User: The target is a TPM domain-containing protein from Pseudomonadota.

Target sequence: MVNIKRWFRHAFMPPWRWRILFPQTVLGGIEKAVKHSEYQHGGELRFAVENALALGQVWQGISARQRAIEVFSNLRVWDTEQNSGVLIYVLLADREVHIVADRGIAKCVAQAEWDVVAEAMQKEYRRGDFLHGSLQGIERITVLLATYFPPGADNPNELSNKPVIVK

Starting binder: QEEEDEEWGMSEDELRLQKDIRELTMKAAENGEYEEAYKNLKKIAKKYPGEYAQFMEEIARRVKKFIKLYEEELKKEQ

Predicted structure:
Amino acid sequence: MVNIKRWFRHAFMPPWRWRILFPQTVLGGIEKAVKHSEYQHGGELRFAVENALALGQVWQGISARQRAIEVFSNLRVWDTEQNSGVLIYVLLADREVHIVADRGIAKCVAQAEWDVVAEAMQKEYRRGDFLHGSLQGIERITVLLATYFPPGADNPNELSNKPVIVK
Amino acid sequence: QEEEDEEWGMSEDELRLQKDIRELTMKAAENGEYEEAYKNLKKIAKKYPGEYAQFMEEIARRVKKFIKLYEEELKKEQ
Repeated sequence: MVNIKRWFRHAFMPPWRWRILFPQTVLGGIEKAVKHSEYQHGGELRFAVENALALGQVWQGISARQRAIEVFSNLRVWDTEQNSGVLIYVLLADREVHIVADRGIAKCVAQAEWDVVAEAMQKEYRRGDFLHGSLQGIERITVLLATYFPPGADNPNELSNKPVIVK
Repeated sequence: QEEEDEEWGMSEDELRLQKDIRELTMKAAENGEYEEAYKNLKKIAKKYPGEYAQFMEEIARRVKKFIKLYEEELKKEQ
């Protein structure tokens, strides 16, 4: 049976809420932080925000984590030579952050380490600090990536630095 | 065990509205009262100000769809 309380959280999410929480100043700060991060490691980092799931997906019981994996695939975060893509996914209606790493990184960094970062971001977001929470999350991910995937002499940027608002 | 959700930019009025509509919707779904639920949604919407009026038509459509889907699921359990 569908999670009724969750269904209503998604159904009631106004379509403009993301603009209030992630205005252009916040999105611009995230883009700059992702770009700066790319100089410090051999991996690739993307940031995505989704206002709410399609109500059919909620009805089917799609979790925020499952959706993060779908978005990872849809944004082609896997499209790197070293399987070194990482997605930060924010689902506003569920109030969840999920960090999904490609297999090349997952061999080196346990999911629990990403989950600690995601939880810290969620704490900042609960305080209303969307810019700060995002920047701190990116910085902590950057440290993890730099530890295991330091930048090489040939370190091309393979993925876009712009945060995505998922439709 | 946890009854409150974290807000992420929702006001107390927004949360109360969501709860009221959820409770109304479930009552209507249990009784098969589609049109009465829709009428009551419009009455509830008048109690809450501002920007939600612009979104209330969409919420009403979503509630009507929920009731229909919920009744269909109950029929499948038979």

All structures and binding outcomes here are predictions from modeled interfaces, not measurements.

What happens if the binder takes W to Q at position 8, Q to A at position 18 and Y to R at position 52?

Expert: Predicted affinity falls sharply, with no reliable pose. In the starting binder, loop residue W8 nestles among target residues including L92, Y125 and F130, Q18 meets the target's F8 and F12, and Y52 grazes its R17. Losing the large tryptophan ring is a plausible cause, though the three mutations cannot be separated.

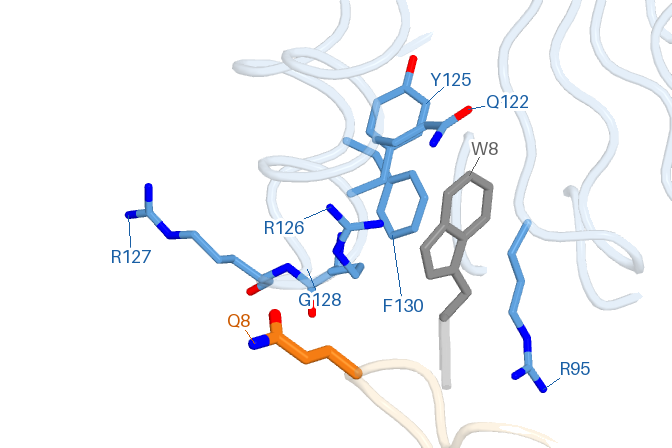
W to Q at position 8, overlaid on the earlier pose near target Y125, R126 and F130, with the old side chain gray, the new one orange and the target's residues blue. These views use one predicted model apiece and draw its polar contacts as dashes; the text counts only contacts that most of the models share.

User: What about E to Y at position 7, F to Y at position 66 and L to A at position 69?

Expert: This candidate is expected to be a much weaker binder and has no dependable placement. E7 only brushes target R95, but in helix 3, F66 lies against target I4, W7, F8 and W59, and L69 also meets W59. Adding a hydroxyl and shortening the leucine may both spoil that hydrophobic fit.

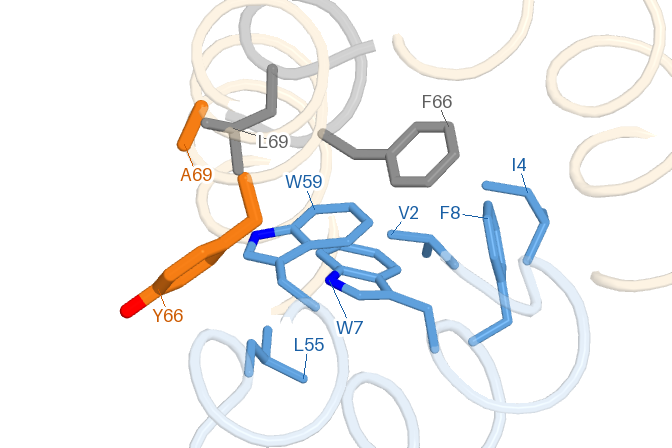
F to Y at position 66 and L to A at position 69, near target I4, W7, F8 and W59.

User: And E to S at position 7 alone?

Expert: It is predicted to be harmless but no help. Serine gives up the faint touch on target R95, suggesting that this contact contributes little. The starting design remains the running best.

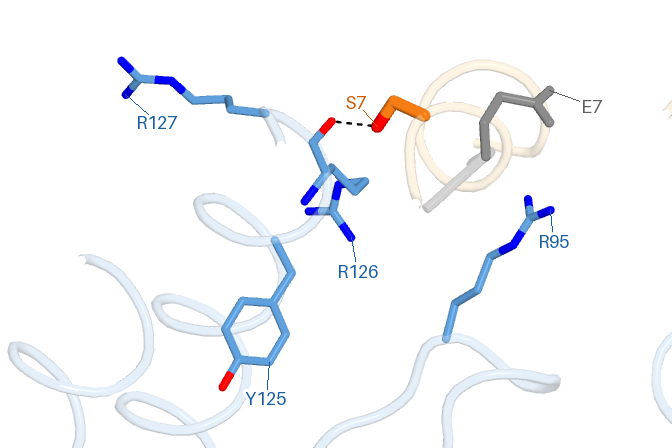
E to S at position 7, near target R95 and R126.

User: How about E to K at position 6, Q to R at position 18 and F to T at position 55?

Expert: The calculation strongly disfavors them, and the pose becomes uncertain. Lysine reverses the charge that pairs with target R126, arginine alters the contact with target F8 and F12, and threonine removes a ring spanning target F12 through W16. Any of these could contribute.

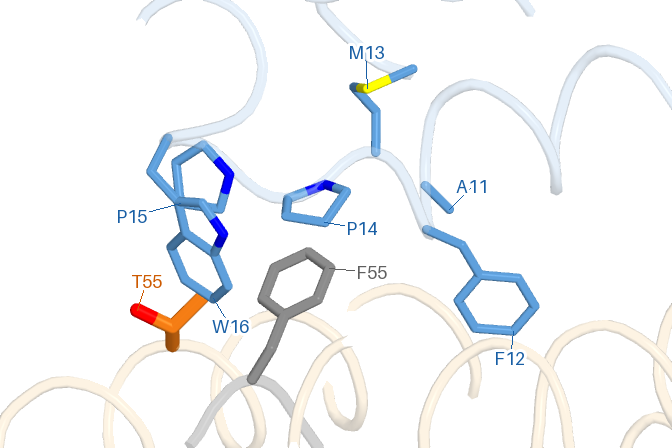
F to T at position 55, beside target F12, M13, P14, P15 and W16.

User: What does E to F at position 58 do?

Expert: It is predicted to bind far worse. The helix 3 glutamate has no lasting target contact, and phenylalanine merely skims target A11. Binder L17 loses target F12, but these small changes do not explain so large a drop.

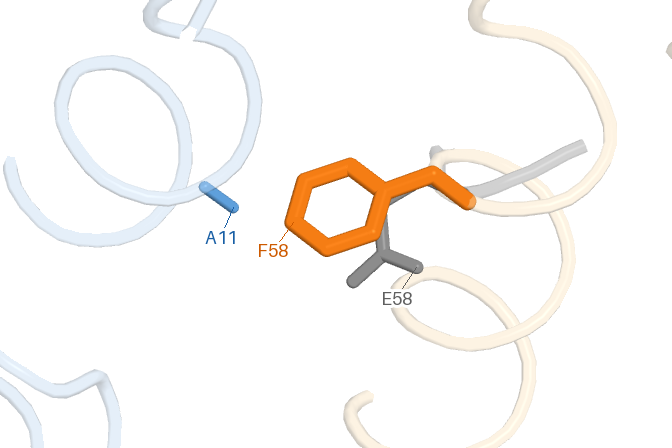
E to F at position 58, near target A11.

User: Suppose we take E to Q at position 7, G to W at position 9 and E to L at position 73.

Expert: Predicted affinity holds about level, so they are not kept. Binder Q7 still brushes target R95, while the new W9 leans on R95 and makes a backbone hydrogen bond with target R17. Meanwhile, position 73 lets go of target W59 and binder W8 loses target L92, so gains and losses may cancel.

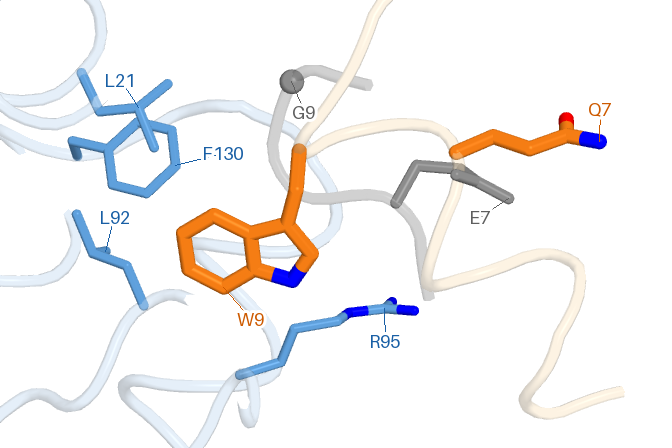
G to W at position 9 and E to Q at position 7, near target L21, L92, R95 and F130.

User: What about D to E at position 5, E to I at position 14 and F to E at position 55?

Expert: Predicted affinity drops steeply, leaving no trustworthy pose. Position 5 keeps the charge that pairs with target K5, but isoleucine cannot preserve E14's salt bridge to target R17. Glutamate at 55 also puts a charge against a largely nonpolar patch, another likely cost.

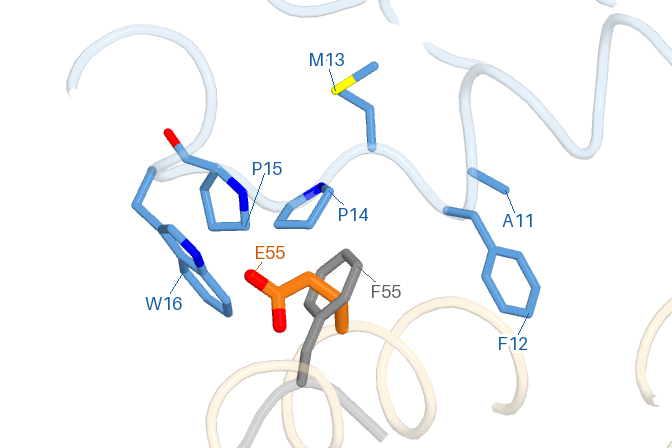
F to E at position 55, overlaid on the earlier pose beside target F12 through W16.

User: And T to V at position 25?

Expert: The calculation is essentially indifferent, and threonine stays. Both similarly shaped side chains reach from helix 1 to target F8, so the hydroxyl seems to matter little.

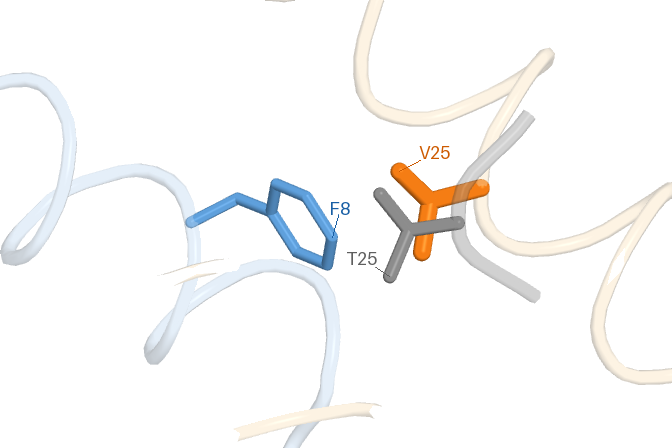
T to V at position 25, beside target F8.

User: How does I to L at position 21 fare?

Expert: It is predicted to be helpful and becomes the running best. Either residue touches target F12, but with leucine, binder V63 also reaches F12, Q18 hydrogen-bonds to its backbone, and M26 meets target F8. A few other contacts fade, yet the different branching may seat the helices better around these rings.

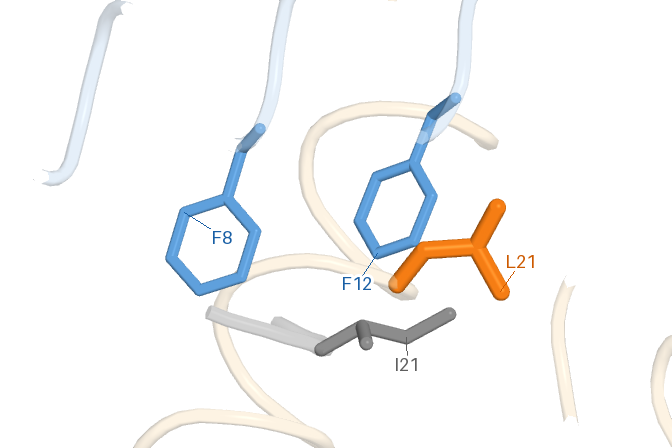
I to L at position 21, beside target F8 and F12.

User: What about L to N at position 15, I to L at position 59 and K to L at position 64?

Expert: This candidate is expected to be a far weaker binder. Positions 15 and 64 stay clear of the target, while 59 keeps target F12 and adds A11. Helix 1 contacts rearrange, with binder Q18 losing target F12 and R22 losing target F8 as others form. The fit may shift unfavorably, but this candidate cannot single out a mutation.

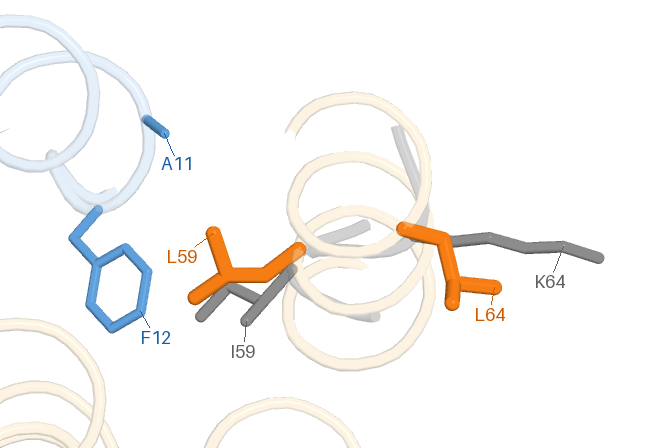
I to L at position 59 and K to L at position 64, with target A11 and F12.

User: And E to W at position 3, E to F at position 51 and F to K at position 55?

Expert: They are predicted to be very harmful, and no convincing pose emerges. In the running best, E3 forms a salt bridge with target K5 and E51 hydrogen-bonds to target W16, and neither replacement can do the same. Lysine at 55 trades the ring for a charge, which probably suits the target's F12 to W16 patch poorly.

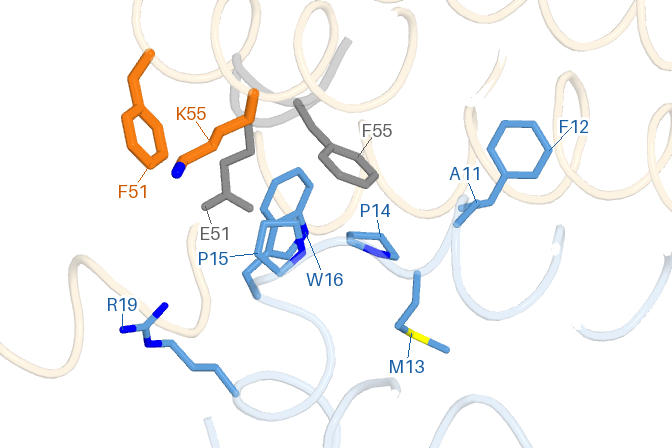
F to K at position 55 and E to F at position 51, near target F12 through W16 and R19.

User: What happens with M to F at position 10, R to I at position 22 and K to L at position 65?

Expert: Predicted affinity rises, and all three join L21 in the running best. Where methionine only grazes target R17, the loop's F10 lies against target M13, R17 and R95. Binder I22 keeps target F8 and adds F12, and L65 gains a contact with target W7. The added nonpolar contact plausibly outweighs binder Q18's loss of target F12, though the credit belongs to the set.

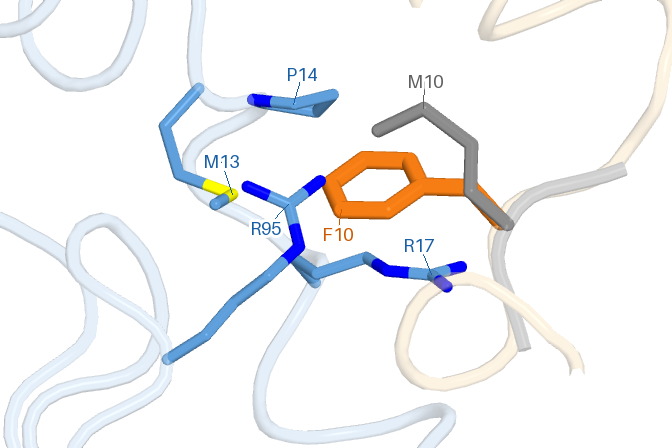
M to F at position 10, near target M13, P14, R17 and R95.

User: How about R to T at position 62?

Expert: It is strongly disfavored by the calculation. Arginine reaches from helix 3 to target A11 and L55 and hydrogen-bonds to the A11 backbone. Threonine touches target W7 instead, and is probably too short to make that bond.

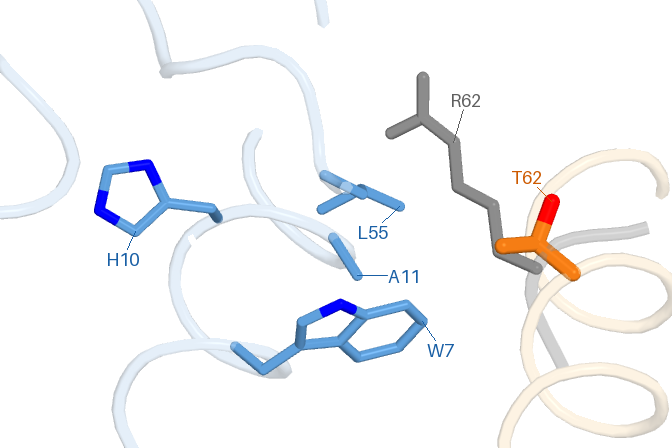
R to T at position 62, near target W7, H10, A11 and L55.

User: And I to L at position 59 by itself?

Expert: The binder is predicted to bind much worse. Leucine still meets target F12, and the only contact lost is between binder Y52 and target P14, which hardly explains the drop. Isoleucine's shape seems important here, and this mutation could account for the earlier decline when it came with two others.

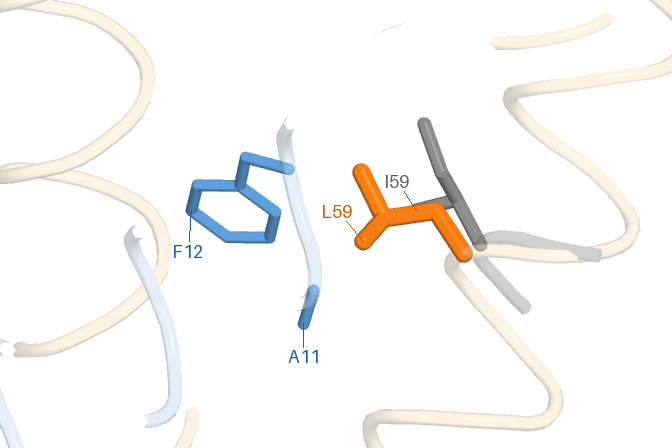
I to L at position 59, beside target A11 and F12.

User: What does N to T at position 31 do?

Expert: Predicted affinity barely moves, and asparagine stays. Neither residue makes a lasting target contact from this part of helix 1.

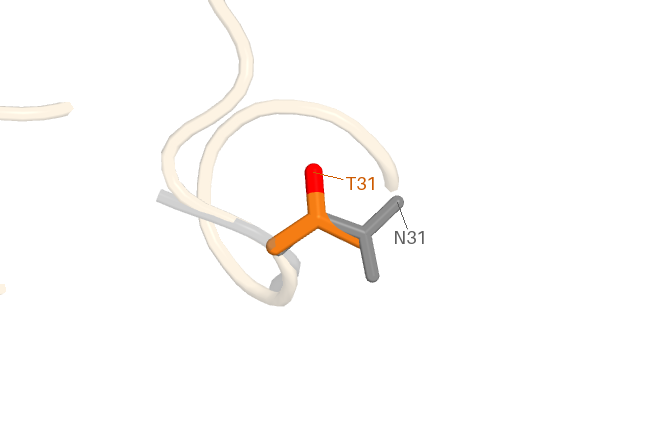
N to T at position 31, with no target residue close enough to show.

User: What about E to S at position 14, L to M at position 21 and E to K at position 77?

Expert: Predicted affinity falls. Serine loses the salt bridge to target R17, although binder E51 picks one up. Methionine still meets target F12, and lysine just brushes target M1. The lost bridge or methionine's more flexible fit could be responsible.

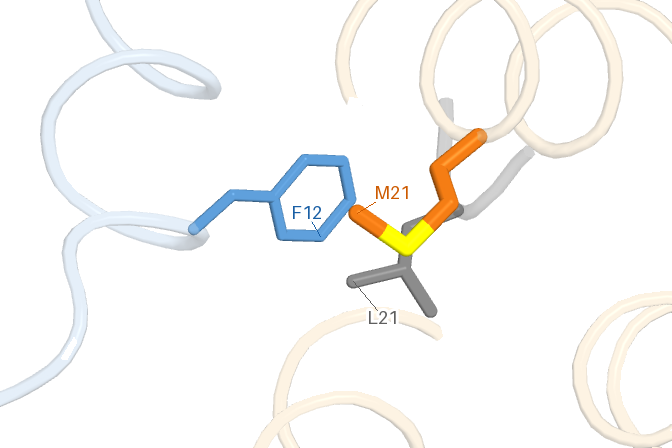
L to M at position 21, beside target F12.

User: Which design is best overall, and what does this target want?

Expert: The best carries M to F at position 10, I to L at position 21, R to I at position 22 and K to L at position 65. It is predicted to bind far better than the start, with a confidently modeled interface.

Final binder: QEEEDEEWGFSEDELRLQKDLIELTMKAAENGEYEEAYKNLKKIAKKYPGEYAQFMEEIARRVKLFIKLYEEELKKEQ

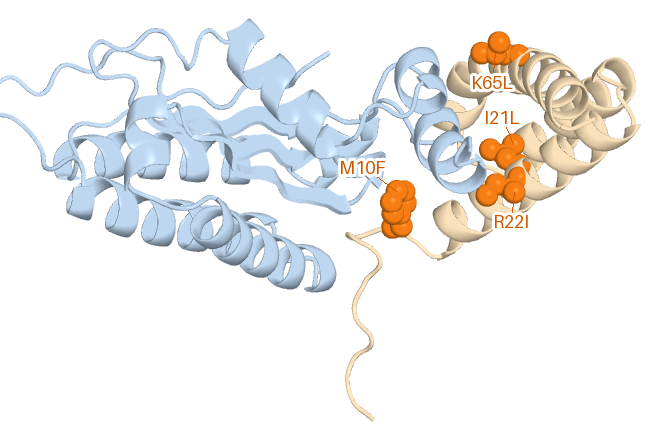
The whole final complex, with the target pale blue, the binder pale orange and side chains that differ from the start as orange spheres.

The predictions favor well-fitted hydrophobic side chains around the target's W7, F8 and F12. On the binder, that means leucine at 21 and isoleucine at 59, each supported by a single mutation, plus I22 and L65, which arrive together with F10. Aromatic rings make the broadest contacts: binder W8 by target L92, Y125 and F130, F55 along target F12 to W16, and F66 by target I4, W7, F8 and W59.

Among polar contacts, the calculation favors arginine at 62 for the target's A11 backbone. Binder E14 and E51 also appear worth keeping for target R17 and W16, though neither is changed alone.

The predictions advise against leucine at 59, threonine at 62 and phenylalanine at 58. Every candidate with a polar or charged residue at 55 also fares badly, always alongside other mutations. Binder positions 7, 25 and 31 tolerate the single mutations tried, with no predicted gain.